Designing a minibinder against a MerR family regulator

The target, a MerR family transcriptional regulator from Lactobacillaceae, or possibly one domain of it: MQIGEFSRQTDLTIDTLRYYEEVGLLRPTRTAGNHRQYQSKDIDWVNFLKRLKQTGMSIRNMQRYAQLRYIGNQTIPERLILLQKQEAQLNDLMVATQANLDFLHQKMTTYHEMQESDFESH

The starting binder, 82 residues long: MSELFRKVFDFFMYVLDDIPISKEKKKKIKKEGKEKLEEAMNDPNITKEEAHQIGLEVMEKTYGDHYKITEQDKQDLKDTLN

The site combines the target's helical residues D15, T16, R18, Y19, Y20, E22, V23, K53, I59, R60 and M62 with its loop residues D11, L12, T13, G56, M57 and S58. The binder meets it through helices 1, 2 and 4. Every structure here is modeled, so every effect on binding is a prediction.

Each design modifies the incumbent, the best so far, and residues belong to the binder unless marked as the target's.

1. What does Y14→F/D17→E do? On helix 1, Y14 rests against target Y19, Y20 and K53, while D17 hydrogen-bonds to target T13 and T16. Prediction: the design ranks about level, and the starting binder remains the incumbent. F14 keeps those contacts and adds target I59; E17 keeps the hydrogen bonds and reaches target L12. The tyrosine hydroxyl seems dispensable in this pairing.

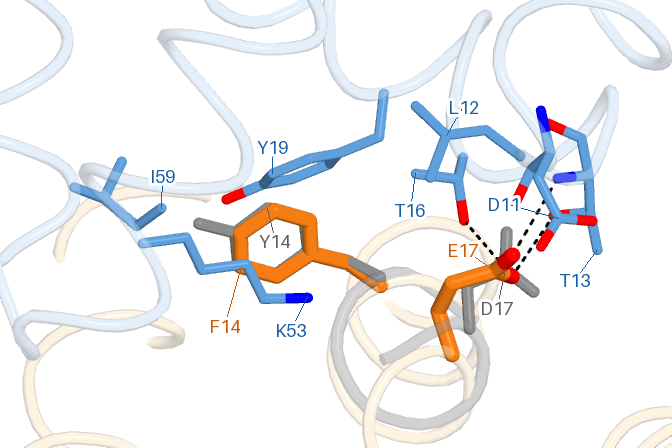
Y14→F/D17→E near target T13, T16, Y19 and K53, with old side chains gray, new ones orange and target residues blue. The close-ups each come from a single predicted structure, whose polar contacts are dashed; some don't hold up in repeat predictions, and the text doesn't count them.

2. How about D10→Y/Y14→R? D10 touches target Y19 and lies near the like charge of target E22; Y14 leans on both target tyrosines. Prediction: binding is essentially unchanged, and the incumbent stays. Y10 spreads over target R18, Y19 and E22, but R14 loses target Y20 and brings positive charge near target K53. A gain and a loss may cancel.

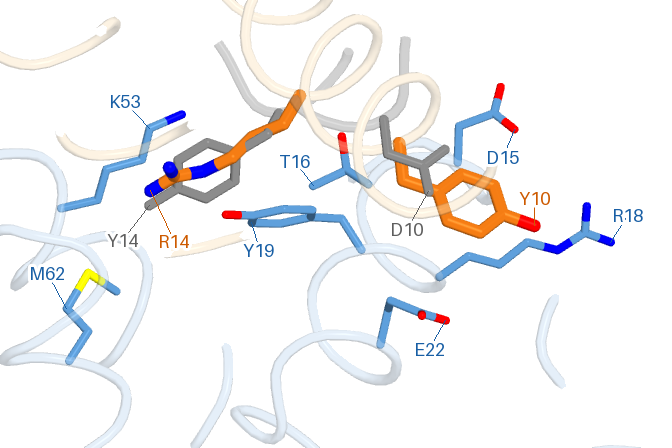
D10→Y/Y14→R near target R18, Y19, E22 and K53.

3. What follows from Y14→I/D76→A? Y14 contacts target Y19, Y20 and K53, and D76, on helix 4, hydrogen-bonds to the backbone of target I59. Prediction: the design ranks far lower, with no reliable bound arrangement. An aromatic ring and a hydrogen-bond acceptor go together, so their effects cannot be separated here.

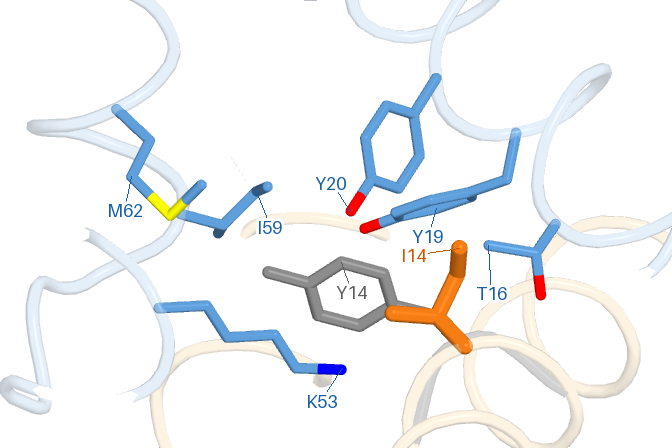
Y14→I, overlaid on the incumbent's pose, near target Y19, Y20 and K53.

4. And D76→A alone? Besides its hydrogen bond, D76 lies against target S58 and I59. Prediction: binding is much weaker, and the binder cannot be placed confidently. The carboxylate probably anchors helix 4 to the target backbone, which a methyl group cannot do. This substitution could account for design 3 by itself.

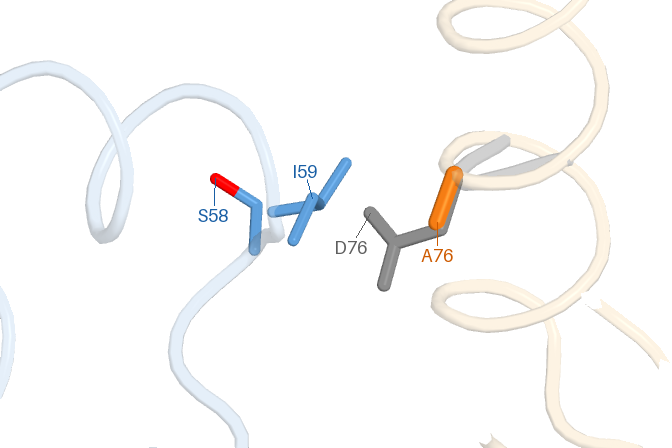
D76→A, overlaid on the incumbent's pose, beside target S58 and I59.

5. What happens with D17→Y? D17 hydrogen-bonds to target T13 and T16, including the backbone of target T13. Prediction: this is expected to be a much weaker binder, with no dependable pose. A bulky phenol probably cannot reproduce a carboxylate's bonds at this polar spot.

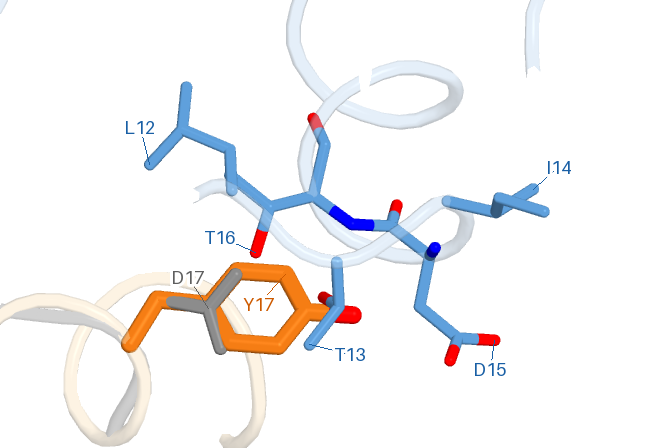
D17→Y, overlaid on the incumbent's pose, near target L12, T13 and T16.

6. Where does Y14→R/Q72→E lead? Y14 sits against target Y19, Y20 and K53, and Q72, on helix 4, touches target S58. Prediction: the design is far inferior by the score, and its placement is uncertain. R14 now lacks the Y10 that may have compensated in design 2, though the new charge at 72 could also contribute.

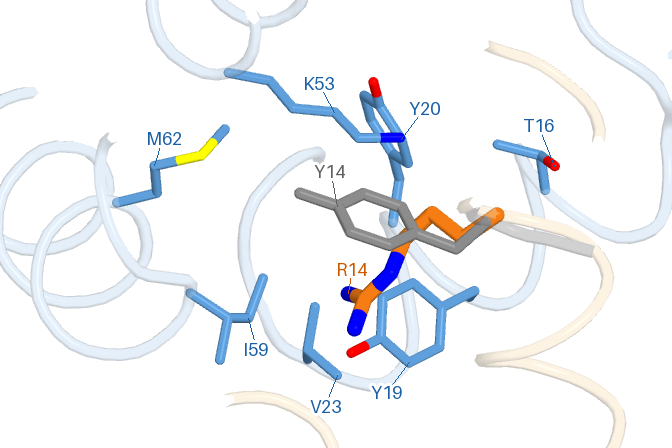
Y14→R, overlaid on the incumbent's pose, near target Y19, Y20 and K53.

7. What if the pair is Y14→R/D17→E? The old residues contact the target's tyrosines and threonines, respectively. Prediction: binding is far weaker, with no convincing complex. Design 1 accommodates E17 alongside F14, so suspicion falls on arginine, which offers no aromatic ring and may repel target K53.

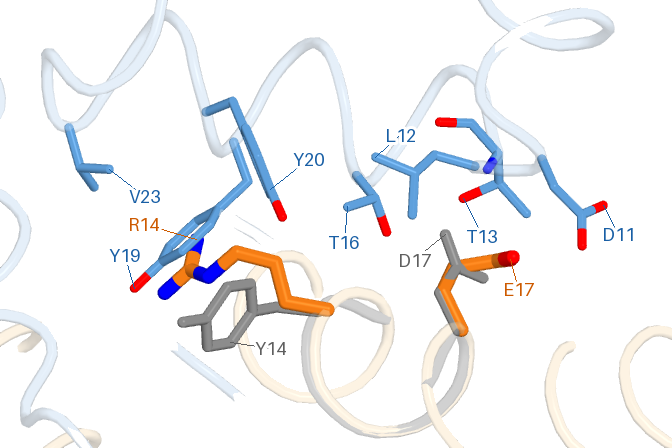
Y14→R/D17→E, overlaid on the incumbent's pose, near target T13, T16, Y19 and Y20.

8. How does D18→W fare? D18, on helix 1, forms a salt bridge with target K53. Prediction: the design ranks lower. W18 lies against target K53 and Q54, but the salt bridge disappears, as does Y14's backbone hydrogen bond to target K53. The added surface apparently cannot repay those polar interactions.

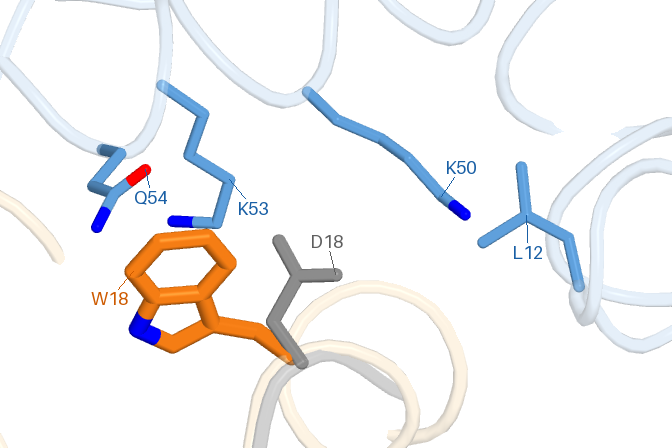
D18→W near target K50, K53 and Q54.

9. What should we expect from F11→E/K23→E? F11, on helix 1, only grazes target Y19, while K23, on helix 2, forms a salt bridge with target D11. Prediction: a much weaker binder is expected, and no pose is trustworthy. E23 would face a like charge, and E11 might disturb the binder's own hydrophobic packing; either could be responsible.

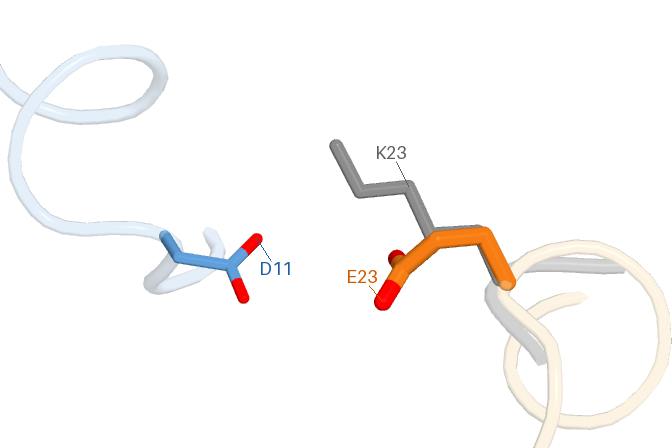
K23→E, overlaid on the incumbent's pose, beside target D11.

10. What about Y14→N? Y14 contacts target Y19, Y20 and K53 and hydrogen-bonds to the last through its backbone. Prediction: the design ranks far lower, without a credible bound structure. Asparagine retains the backbone atoms but is probably too small and polar to replace the ring's packing.

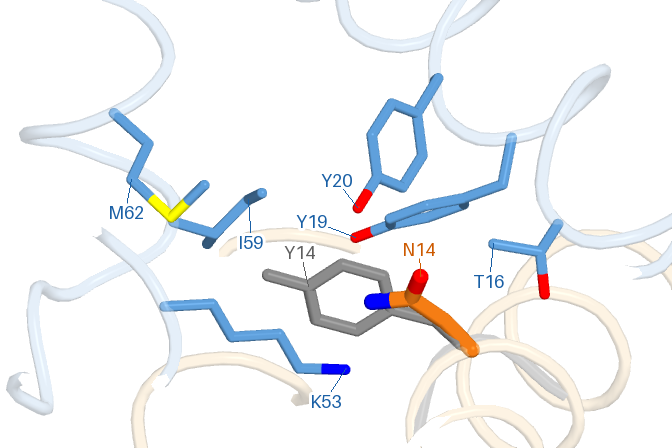
Y14→N, overlaid on the incumbent's pose, near target Y19, Y20 and K53.

11. What comes of D10→Y/D17→E? D10 sits by target Y19 and E22, and D17 bonds to target T13 and T16. Prediction: binding is much stronger, and this design becomes the incumbent. Y10 packs against target R18 and Y19, removing an acid from beside target E22. E17 preserves the hydrogen bonds and rests on target L12 and T16. Elsewhere, K7 meets target E22 and Q72 bonds to the backbone of target G56. Better packing and less repulsion plausibly help, but neither substitution is tested alone.

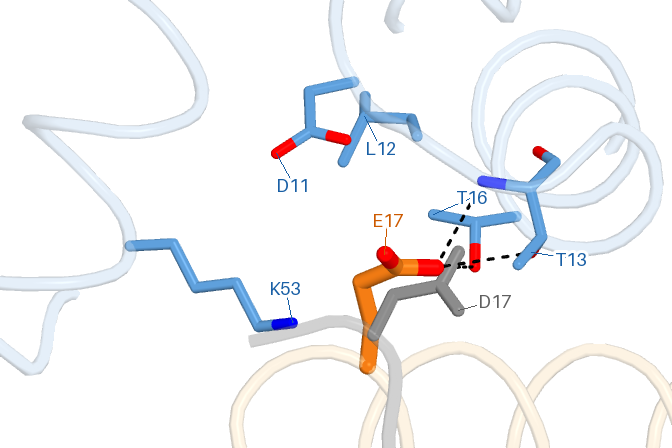
D17→E near target L12, T13 and T16.

12. With Y10 and E17 carried forward, what does E17→S/D18→G do? E17 bonds to target T13 and T16, and D18 pairs with target K53. Prediction: the design is far inferior by the score. S17 touches target T16 and hydrogen-bonds to target K53, which G18 hardly reaches. The threonine bonds and the salt bridge are gone, and glycine may also loosen the helix.

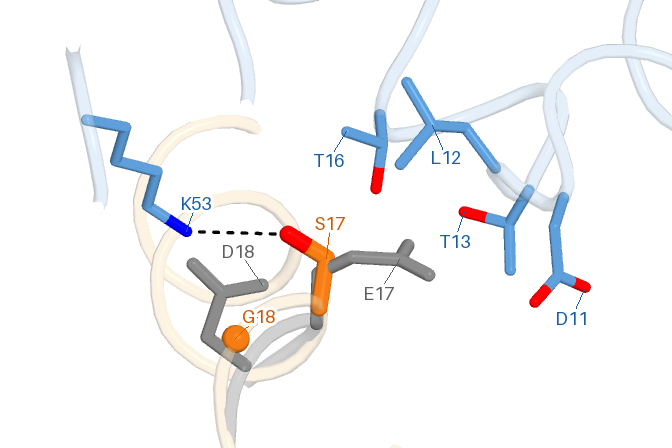
E17→S/D18→G near target T13, T16 and K53.

13. How does K7→R compare? K7, on helix 1, lies against target E22. Prediction: the ranking hardly moves, so K7 stays. R7 adds a salt bridge to target E22, perhaps worth little because R6 already pairs with that glutamate.

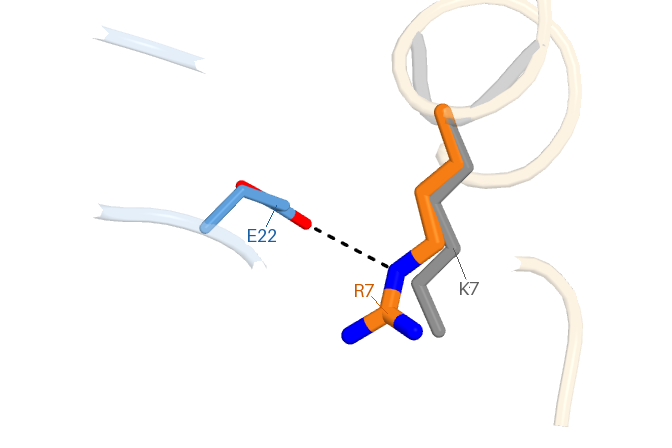
K7→R beside target E22.

14. What happens with R6→Q/D18→F? Both old residues make salt bridges, R6 with target E22 and D18 with target K53. Prediction: binding is much weaker. Q6 has no lasting target contact, while F18 touches target K50, K53 and Q54, and Y14 loses its backbone hydrogen bond. Losing two charge pairs probably outweighs the added packing.

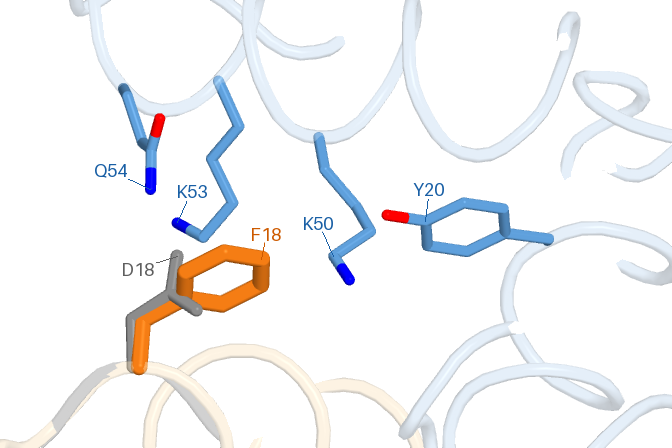
D18→F near target K50, K53 and Q54.

15. And D18→A by itself? D18 both touches target K53 and pairs with its charge. Prediction: the design ranks far lower. A18 scarcely contacts that lysine. Since alanine suits helices and adds no bulk, the missing carboxylate is the likely cause, consistent with every other replacement at 18.

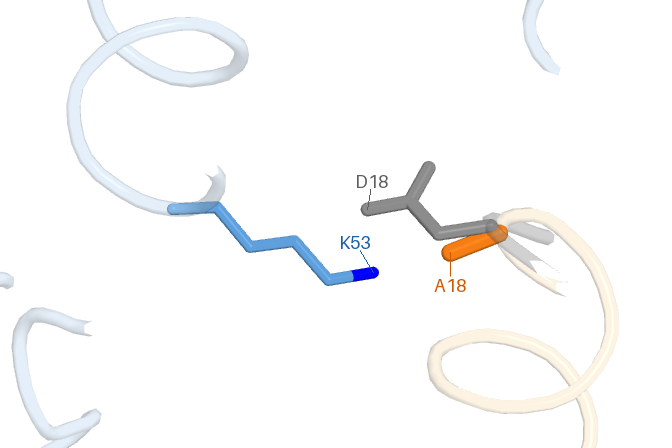
D18→A beside target K53.

16. What is the effect of Y14→A/D79→E? Y14 contacts target Y19, Y20 and K53, and D79, on helix 4, forms a salt bridge with target R60. Prediction: this is expected to be a far weaker binder, with no secure pose. E79 conserves the charge, so the lost ring is the likelier cause, although the pair cannot establish that.

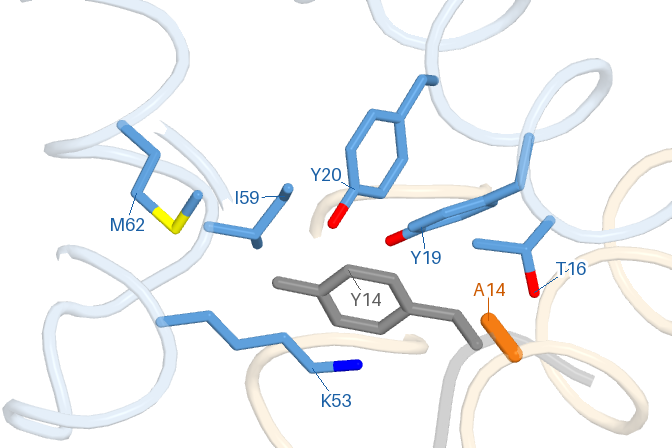
Y14→A near target Y19, Y20 and K53.

17. Where does M13→A take us? In the incumbent, M13, on helix 1, rests on target D15. Prediction: the design is superior by the score and becomes the incumbent. A13 keeps that contact and restores a backbone hydrogen bond to target T16 seen in the starting binder. The smaller side chain may let the helix settle closer.

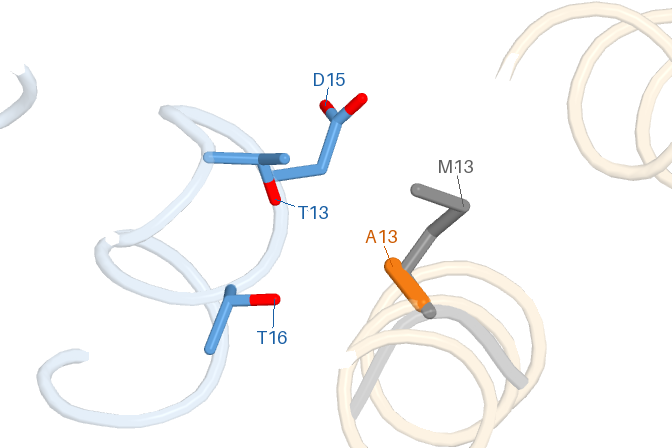
M13→A near target T13, D15 and T16.

18. With A13 carried forward, how does R6→K/F11→I fare? R6 pairs with target E22, and F11 now packs against target Y19. Prediction: binding is much weaker. K6 and I11 keep those interactions, but A13 loses its contacts with target D15 and T16, and K7 leaves target E22. Helix 1 may shift, though the contacts do not reveal which substitution is responsible.

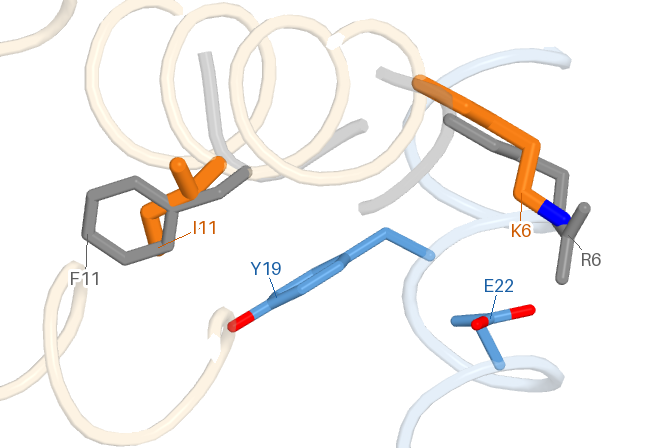
R6→K/F11→I near target Y19 and E22.

19. What about E17→R/D76→T? E17 hydrogen-bonds to target T13 and T16, and D76 to the backbone of target I59. Prediction: the design ranks far lower and has no well-defined pose. Both carboxylates are removed, and either loss might suffice, given designs 4 and 5.

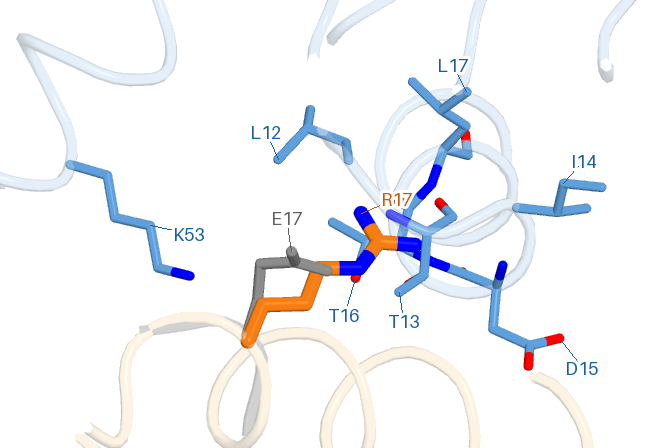
E17→R, overlaid on the incumbent's pose, near target T13, T16 and K53.

Design 17 is the best overall, carrying D10→Y/M13→A/D17→E. It ranks far higher than the starting binder, and its interface is predicted with confidence.

Its sequence: MSELFRKVFYFFAYVLEDIPISKEKKKKIKKEGKEKLEEAMNDPNITKEEAHQIGLEVMEKTYGDHYKITEQDKQDLKDTLN

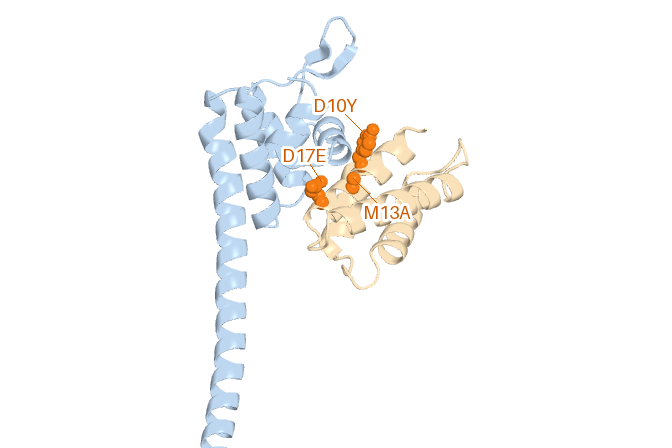
The final complex, with the target pale blue, the binder pale orange and side chains that differ from the start as orange spheres.

What does this target want from a binder? The predictions favor three carboxylates: at 17 for target T13 and T16, at 18 for target K53, and at 76 for the backbone of target I59. They favor an aromatic ring at 14 against target Y19 and Y20, a small residue at 13, and tyrosine at 10 together with glutamate at 17. R6, F11 and K23 are best retained, although they change only in paired substitutions, while 7 accepts lysine or arginine.

The predictions argue against trading those carboxylates for aromatic bulk or small neutral residues, and against a small polar residue at 14, where arginine is tolerated only alongside Y10. Extra contact seems a poor exchange for a well-placed acid.